Designing a minibinder for a DUF7674 domain-containing protein

Target, a DUF7674 domain-containing protein from Cytophagales: MKNEISRNELLNILANRIPEARREFMRMPDQLSVAAILNKLFDITASLISQHKFRVVKRCLLVAEDLLKEGDHDIRTSLKTVYMYRLATLLYKRDAQSEFVHFLLPIGLRTEFHRNTYPDE

Starting binder, 67 residues: SLEEVNARIRRLVDRLMDFAESRKPPSPEEQKEIKELLEEARELLKEERRLMEEERRRGGGGRRPRQ

Computed backbone of the complex, before any changes:
């Protein structure tokens, strides 16, 4: 059966897909908005990039890709407007770390990154 | 196709991460391979961006004529 991922499932999915961050997601209050949760995902992603933990960064990007494809409207919208917006801003710096993260982007996230970097009217 | 180029980039990056997981410093031959993999990934990223830009131009060119 095809079901969209909902806000209620979001924290558990993140904790299971990114074991290295399980404790951080399980500490979050149950009533946080999708935007708040995805801001936390970005903060974790950015921290892992700065630590050069790129295998874990890859896991963060892969779950974000799945959320873009299978999340409900609120999740898909927040992924684009919160997570991808901040990620594109981070990657705009064009340093070596940013280049490596560029290589790691799945196709859906890469499409959103391109849209944010080269916007049309 | 965009999917084929993206998949190839990701496989090159997986190979690069295999080197990063090794407990030994890379040999001079391995250092050369790492550099070549990075250069190939950069070229594929340029190709991917070109393909994305081509799709954008084709999708963005239409305008309805007016009287």

The site on the target is mostly helical. It offers nonpolar side chains (Phe54, Ala96, Phe100, Phe103, Leu104, Ile107) and polar or charged ones (Arg55, Lys58, Glu99, His102, Arg110, Thr111, His114, Arg115), with Tyr118 and Glu121 in a loop. All structures and outcomes here are computed, not measured.

Each step makes its swaps in the best design so far and is judged against it. At first that is the starting binder, which has no reliable modelled position on the target.

Step 1. Glu48, in the binder's second helix, has no known target partner. What does E48S do?

Prediction: Computed binding goes down. Serine removes a negative charge, but neither design docks convincingly, so the comparison is uncertain and contacts cannot explain it.

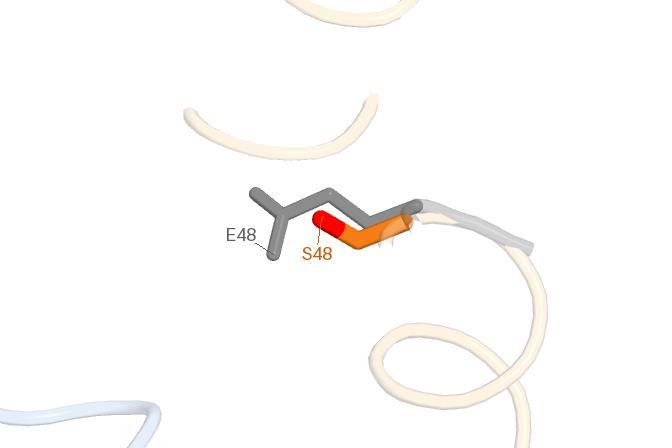
E48S, with no target residue near enough to draw; close-ups show the old side chain in gray, the new in orange and target residues in blue. Dashes in these pictures mark polar contacts in a single prediction; only those that persist from model to model count as bonds in the text.

Step 2. The binder's Glu21, in the first helix, also lacks a known partner. How does E21G fare?

Prediction: The variant is a poorer predicted binder, still without a reliable placement. Glycine tends to destabilize helices, which may contribute.

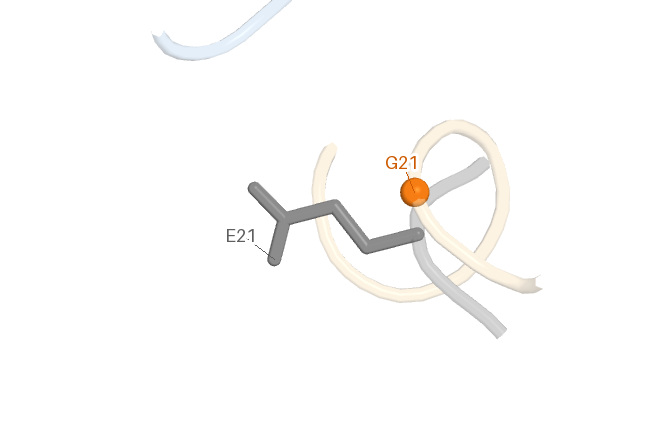
E21G, with no target residue in range.

Step 3. No contacts can yet be assigned to Met17 in the binder's first helix. What follows from M17D?

Prediction: The predicted effect is negative. A short acidic side chain replaces a flexible nonpolar one, and the docking remains uncertain.

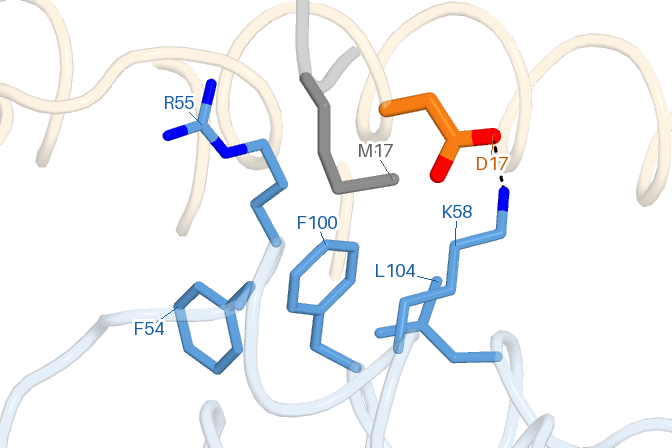
M17D with target Phe54, Arg55, Lys58, Phe100 and Leu104.

Step 4. What if the same methionine takes a positive charge, through M17K?

Prediction: This variant is predicted to bind more weakly, again with no settled position. Since both charges do worse, position 17 may prefer a nonpolar residue.

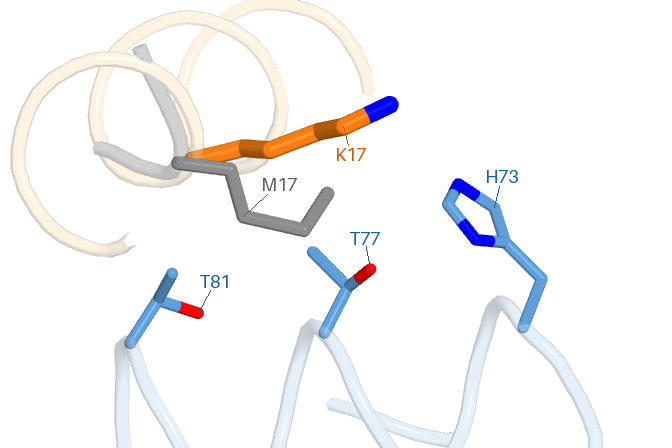
M17K with target His73, Thr77 and Thr81.

Step 5. The binder's Glu21 and its second-helix Leu45 have no established contacts. What happens with E21H and L45Y together?

Prediction: The pair is predicted to diminish binding. No dependable arrangement emerges, and the effects of the two aromatic replacements cannot be separated.

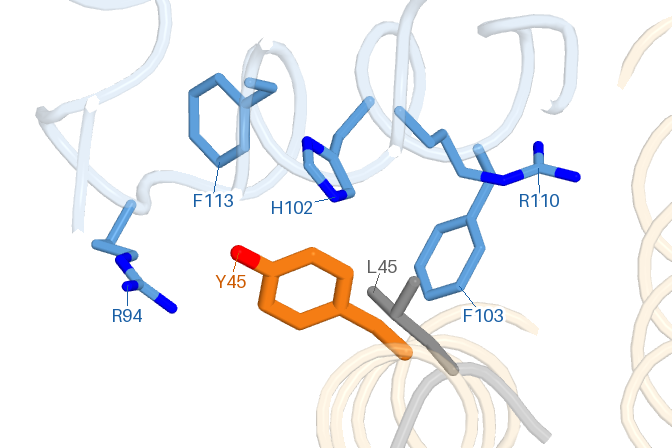
L45Y with target Arg94, His102, Phe103, Arg110 and Phe113.

Step 6. Leu38, in the binder's second helix, has no identified partner. What does L38F do?

Prediction: Computed binding goes up sharply, and the binder now takes a well-defined position. Phe38 lies against target Glu99 and Phe103. Its broad ring probably fills out this aromatic part of the surface better than leucine can. L38F is carried forward.

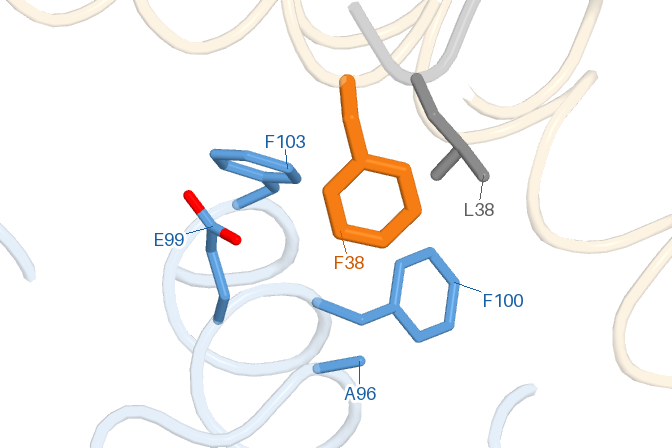
L38F with target Ala96, Glu99, Phe100 and Phe103.

Step 7. Arg64, in the binder's tail, makes no lasting contact with the target. How does R64F fare?

Prediction: Computed binding is about the same. Phe64 finds no steady partner either, so its ring apparently has nothing to grip. The swap is not kept.

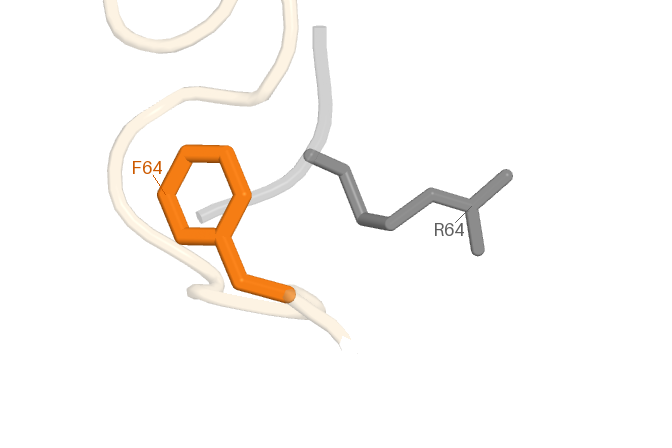
R64F, with no target residue close enough to show.

Step 8. Met52, in the binder's second helix, rests on target Ile107. What is the effect of M52V?

Prediction: The variant is a better predicted binder. Val52 only grazes target Ile107 and Thr111, so added contact does not explain the gain. Perhaps a compact side chain lets the helix settle more easily. M52V joins L38F.

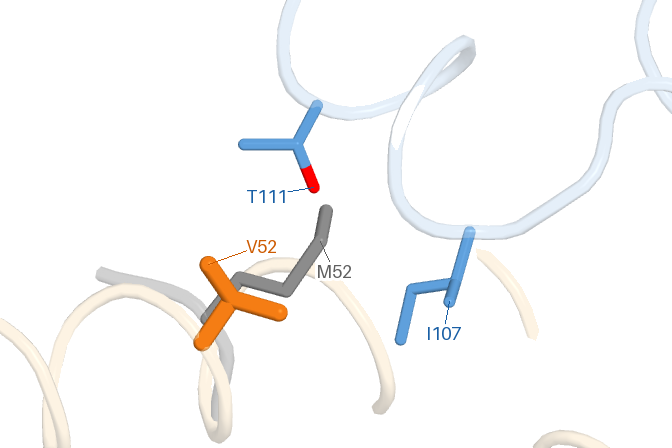
M52V with target Ile107 and Thr111.

Step 9. The binder's first-helix Asp18 forms a salt bridge with target Arg55, and its Leu45 sits against target Phe103 and Arg110. What do D18Q and L45V do together?

Prediction: The pair is predicted to boost binding. Neutral Gln18 has no steady target contact, while Val45 keeps the leucine's partners. The salt bridge seems dispensable, and valine may fit more snugly, but neither swap can be credited alone. Both are carried forward.

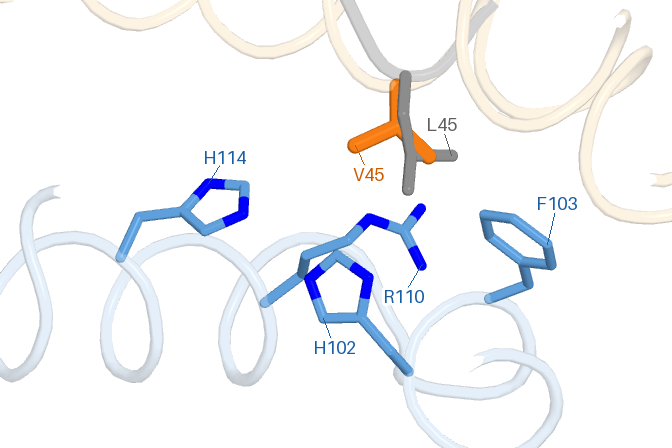
L45V with target His102, Phe103, Arg110 and His114.

Step 10. Arg49, in the binder's second helix, leans on target His114 and pairs with the charge of target Glu121. What follows from R49M?

Prediction: The predicted effect is roughly neutral. Met49 loses the salt bridge but lies along target Arg110, Thr111 and His114, so packing plausibly makes up for the lost charge pair. Arg49 stays.

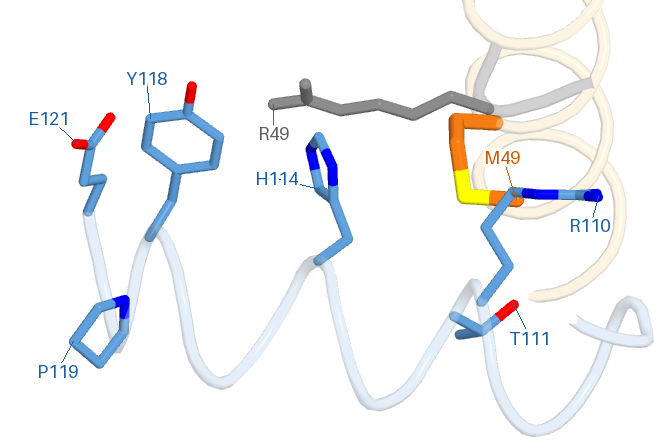
R49M with target Arg110, Thr111, His114, Tyr118, Pro119 and Glu121.

Step 11. The binder's Met17 now touches target Phe54, Arg55 and Phe100, and its second-helix Ala41 touches target Phe103. How does M17L with A41W fare?

Prediction: The variant is predicted to bind far more weakly, and its placement becomes unreliable. Tryptophan may be too large for the space beside Phe103, or branched leucine may fit less well than methionine. This step cannot tell which.

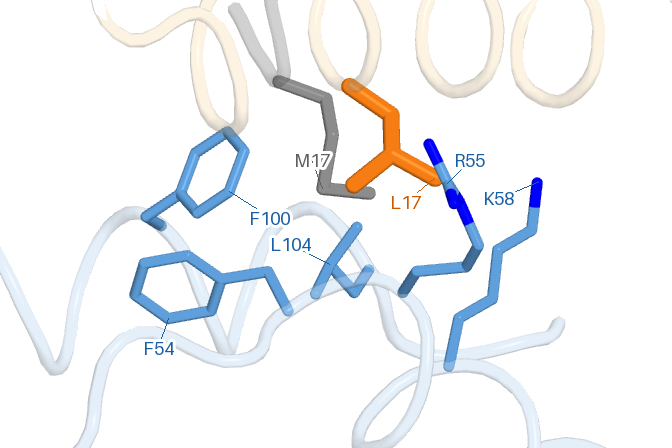
M17L with target Phe54, Arg55, Lys58, Phe100 and Leu104.

Step 12. Leu16, in the binder's first helix, meets target Phe100. What does L16R do?

Prediction: Computed binding goes down. Arg16 still reaches Phe100, but the binder's Ala20 loses its contact with target Phe54. A long, charged side chain probably suits this nonpolar patch poorly and nudges the helix away.

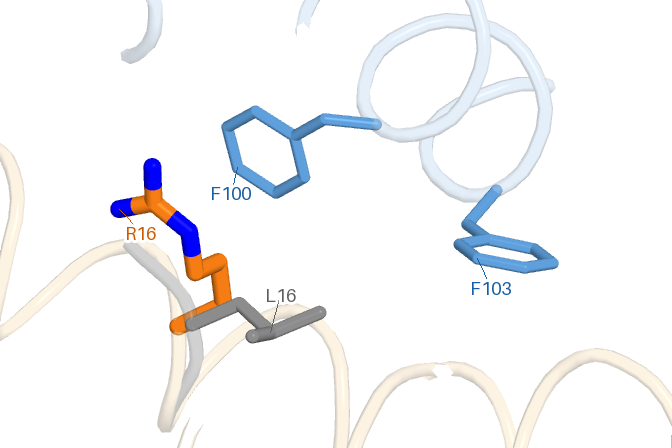
L16R with target Phe100 and Phe103.

Step 13. The binder's Ala41 contacts target Phe103, and its Arg49 contacts target His114 and Glu121. What happens when A41L accompanies R49M?

Prediction: This is a much poorer predicted binder. It docks differently, with Leu41 on target Val82 and Met49 on target Leu32. R49M alone changed little, so the loss presumably involves A41L, by itself or in combination.

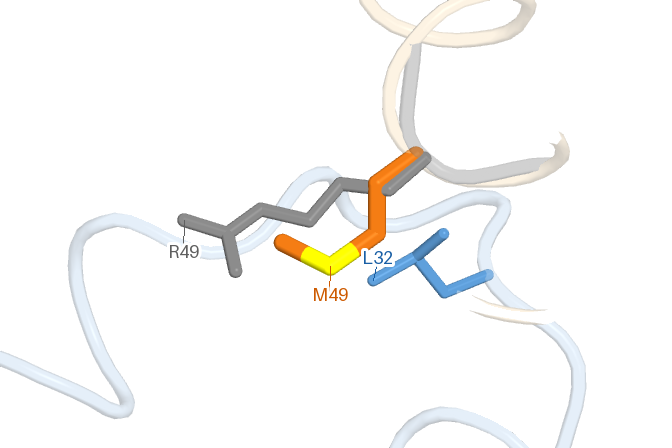
R49M with target Leu32.

Step 14. The binder's Arg64 still has no steady partner. What does R64F do now that Gln18, Val45 and Val52 are in place?

Prediction: Computed binding hardly moves. Phe64 does touch target Thr111 this time, but a contact from a presumably flexible tail may be worth little. Arg64 stays.

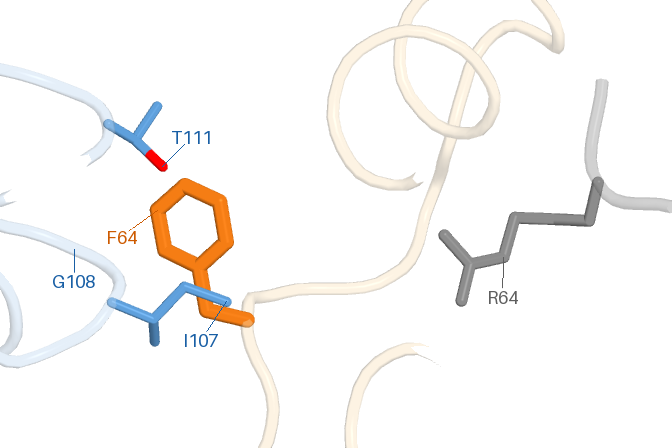
R64F with target Ile107, Gly108 and Thr111.

Step 15. With the binder's Ala41 against target Phe103, what does A41L do alone?

Prediction: The variant is predicted to bind about as well and is not kept. Leu41 touches Phe103, while the binder's Phe38 loses contact with target Phe100, so extra bulk may simply displace a neighbor. A41L and R49M are thus each tolerated alone, and the contacts do not explain why they are so costly together.

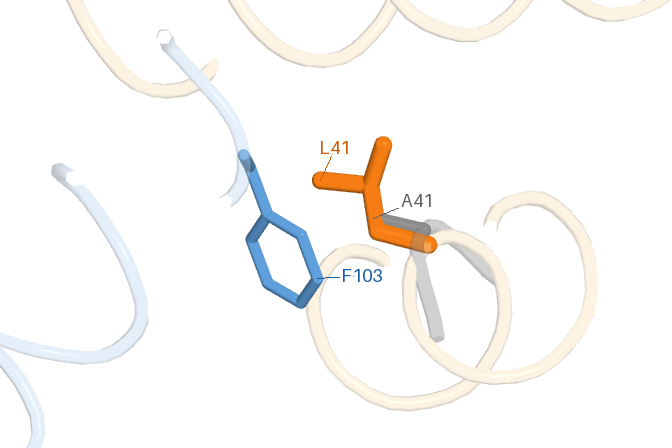
A41L with target Phe103.

Step 16. Val13, in the binder's first helix, nestles against target Phe100, Phe103 and Leu104, while the binder's Arg64 has no lasting contact. How does V13T with R64F fare?

Prediction: There is no clear change in computed binding. Thr13 keeps Phe103 and Leu104 but loses Phe100, and Phe64 has no steady partner. Threonine's valine-like shape probably makes its hydroxyl tolerable. Neither swap is kept.

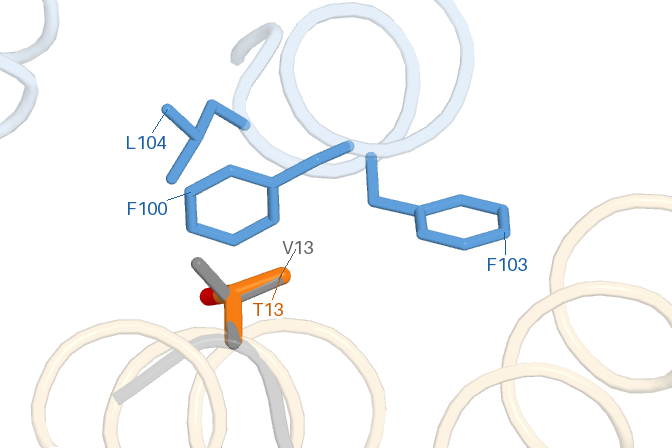
V13T with target Phe100, Phe103 and Leu104.

Step 17. The binder's Arg49 engages target His114 and Glu121, while its terminal Gln67 has no regular partner. What follows from R49M with Q67N?

Prediction: Computed binding stays about level. Met49 again trades the salt bridge for packing along target Arg110, Thr111 and His114, and Asn67 remains free, consistent with step 10. The best design so far is unchanged.

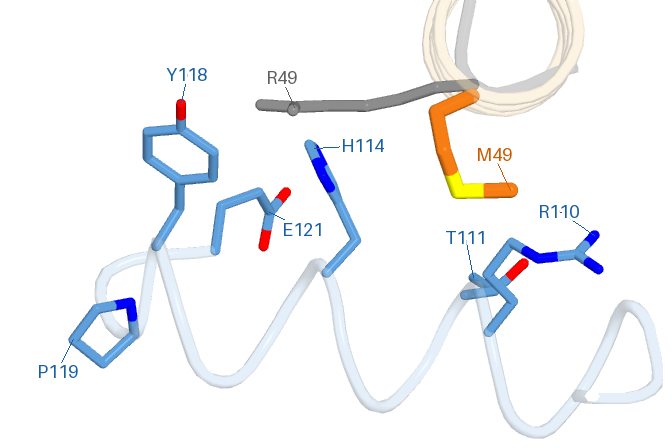
R49M with target Arg110, Thr111, His114, Tyr118, Pro119 and Glu121.

Step 18. The binder's Val13 sits on target Phe100, Phe103 and Leu104. Its second-helix Arg42 lies against target Glu99 and Phe103, forming a salt bridge with the glutamate. What do V13M and R42N do?

Prediction: The predicted effect is strongly negative, and the binder no longer docks convincingly. Methionine may crowd a spot that accepts valine or threonine, while asparagine lacks arginine's reach and charge. Either or both could be responsible.

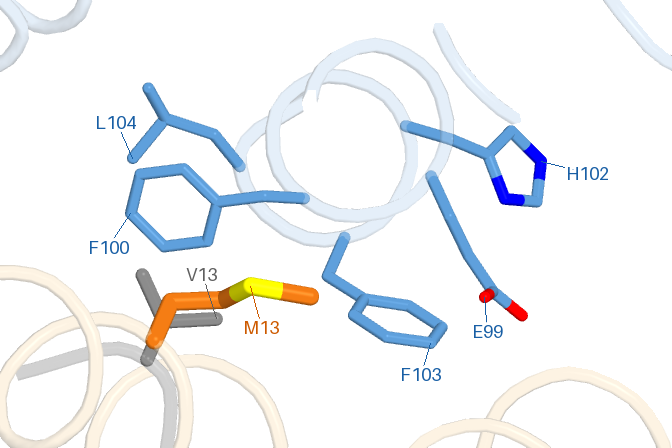
V13M with target Glu99, Phe100, His102, Phe103 and Leu104.

Step 19. Arg63, in the binder's tail, has no stable contact with the target. What is the effect of R63I?

Prediction: Computed binding is essentially unchanged. Ile63 finds no steady partner either, again suggesting that the tail contributes little. The swap is not kept.

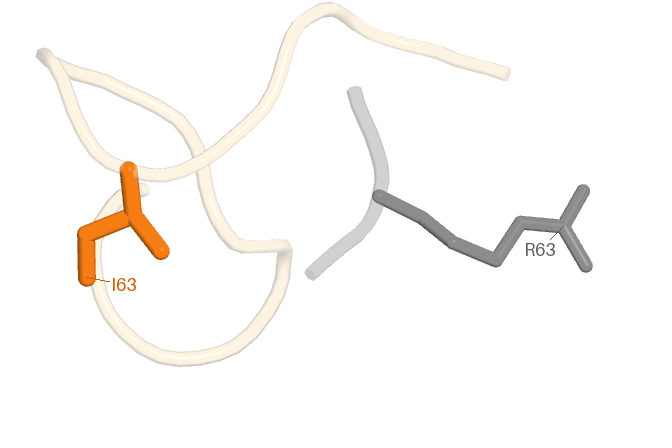
R63I, with no target residue near enough to draw.

The best design overall comes from step 9 and carries D18Q, L38F, L45V and M52V. It is predicted to bind far more tightly than the starting binder, with a confidently modelled interface.

Final binder: SLEEVNARIRRLVDRLMQFAESRKPPSPEEQKEIKELFEEARELVKEERRLVEEERRRGGGGRRPRQ

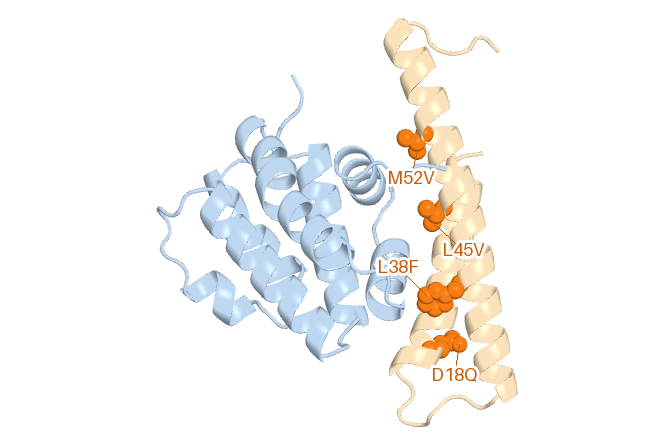
The final complex, with the target in pale blue, the binder in pale orange and the side chains that differ from the start as orange spheres.

The predictions favor a binder whose two helices cover the target's nonpolar patch around Phe100 and Phe103. The clearest preference is for an aromatic ring at binder position 38, which in the final model touches target Ala96, Glu99, Phe100 and Phe103. Around it, they favor compact side chains at binder positions 13, 41 and 45, all on target Phe103, and valine over methionine at 52, by target Ile107. The binder's nonpolar Leu16, Met17 and Ala20 extend the cover across target Phe100 and Phe54.

Charge pairs border this core, joining binder Asp14 to target Lys58, Glu21 to Arg55, Arg42 to Glu99, Glu48 to Arg110 and Arg49 to Glu121. Their individual worth is less certain: methionine can stand in for Arg49, and the salt bridge from binder Asp18 disappears in a step that raises computed binding.

The predictions argue against arginine at binder position 16 and, more tentatively, against a charge at 17 or the removal of Glu21 or Glu48. They also caution against combinations that add bulk at 13 or 41, even when each swap is tolerated alone, as with A41L and R49M. The swaps tried in the tail offer no predicted gain.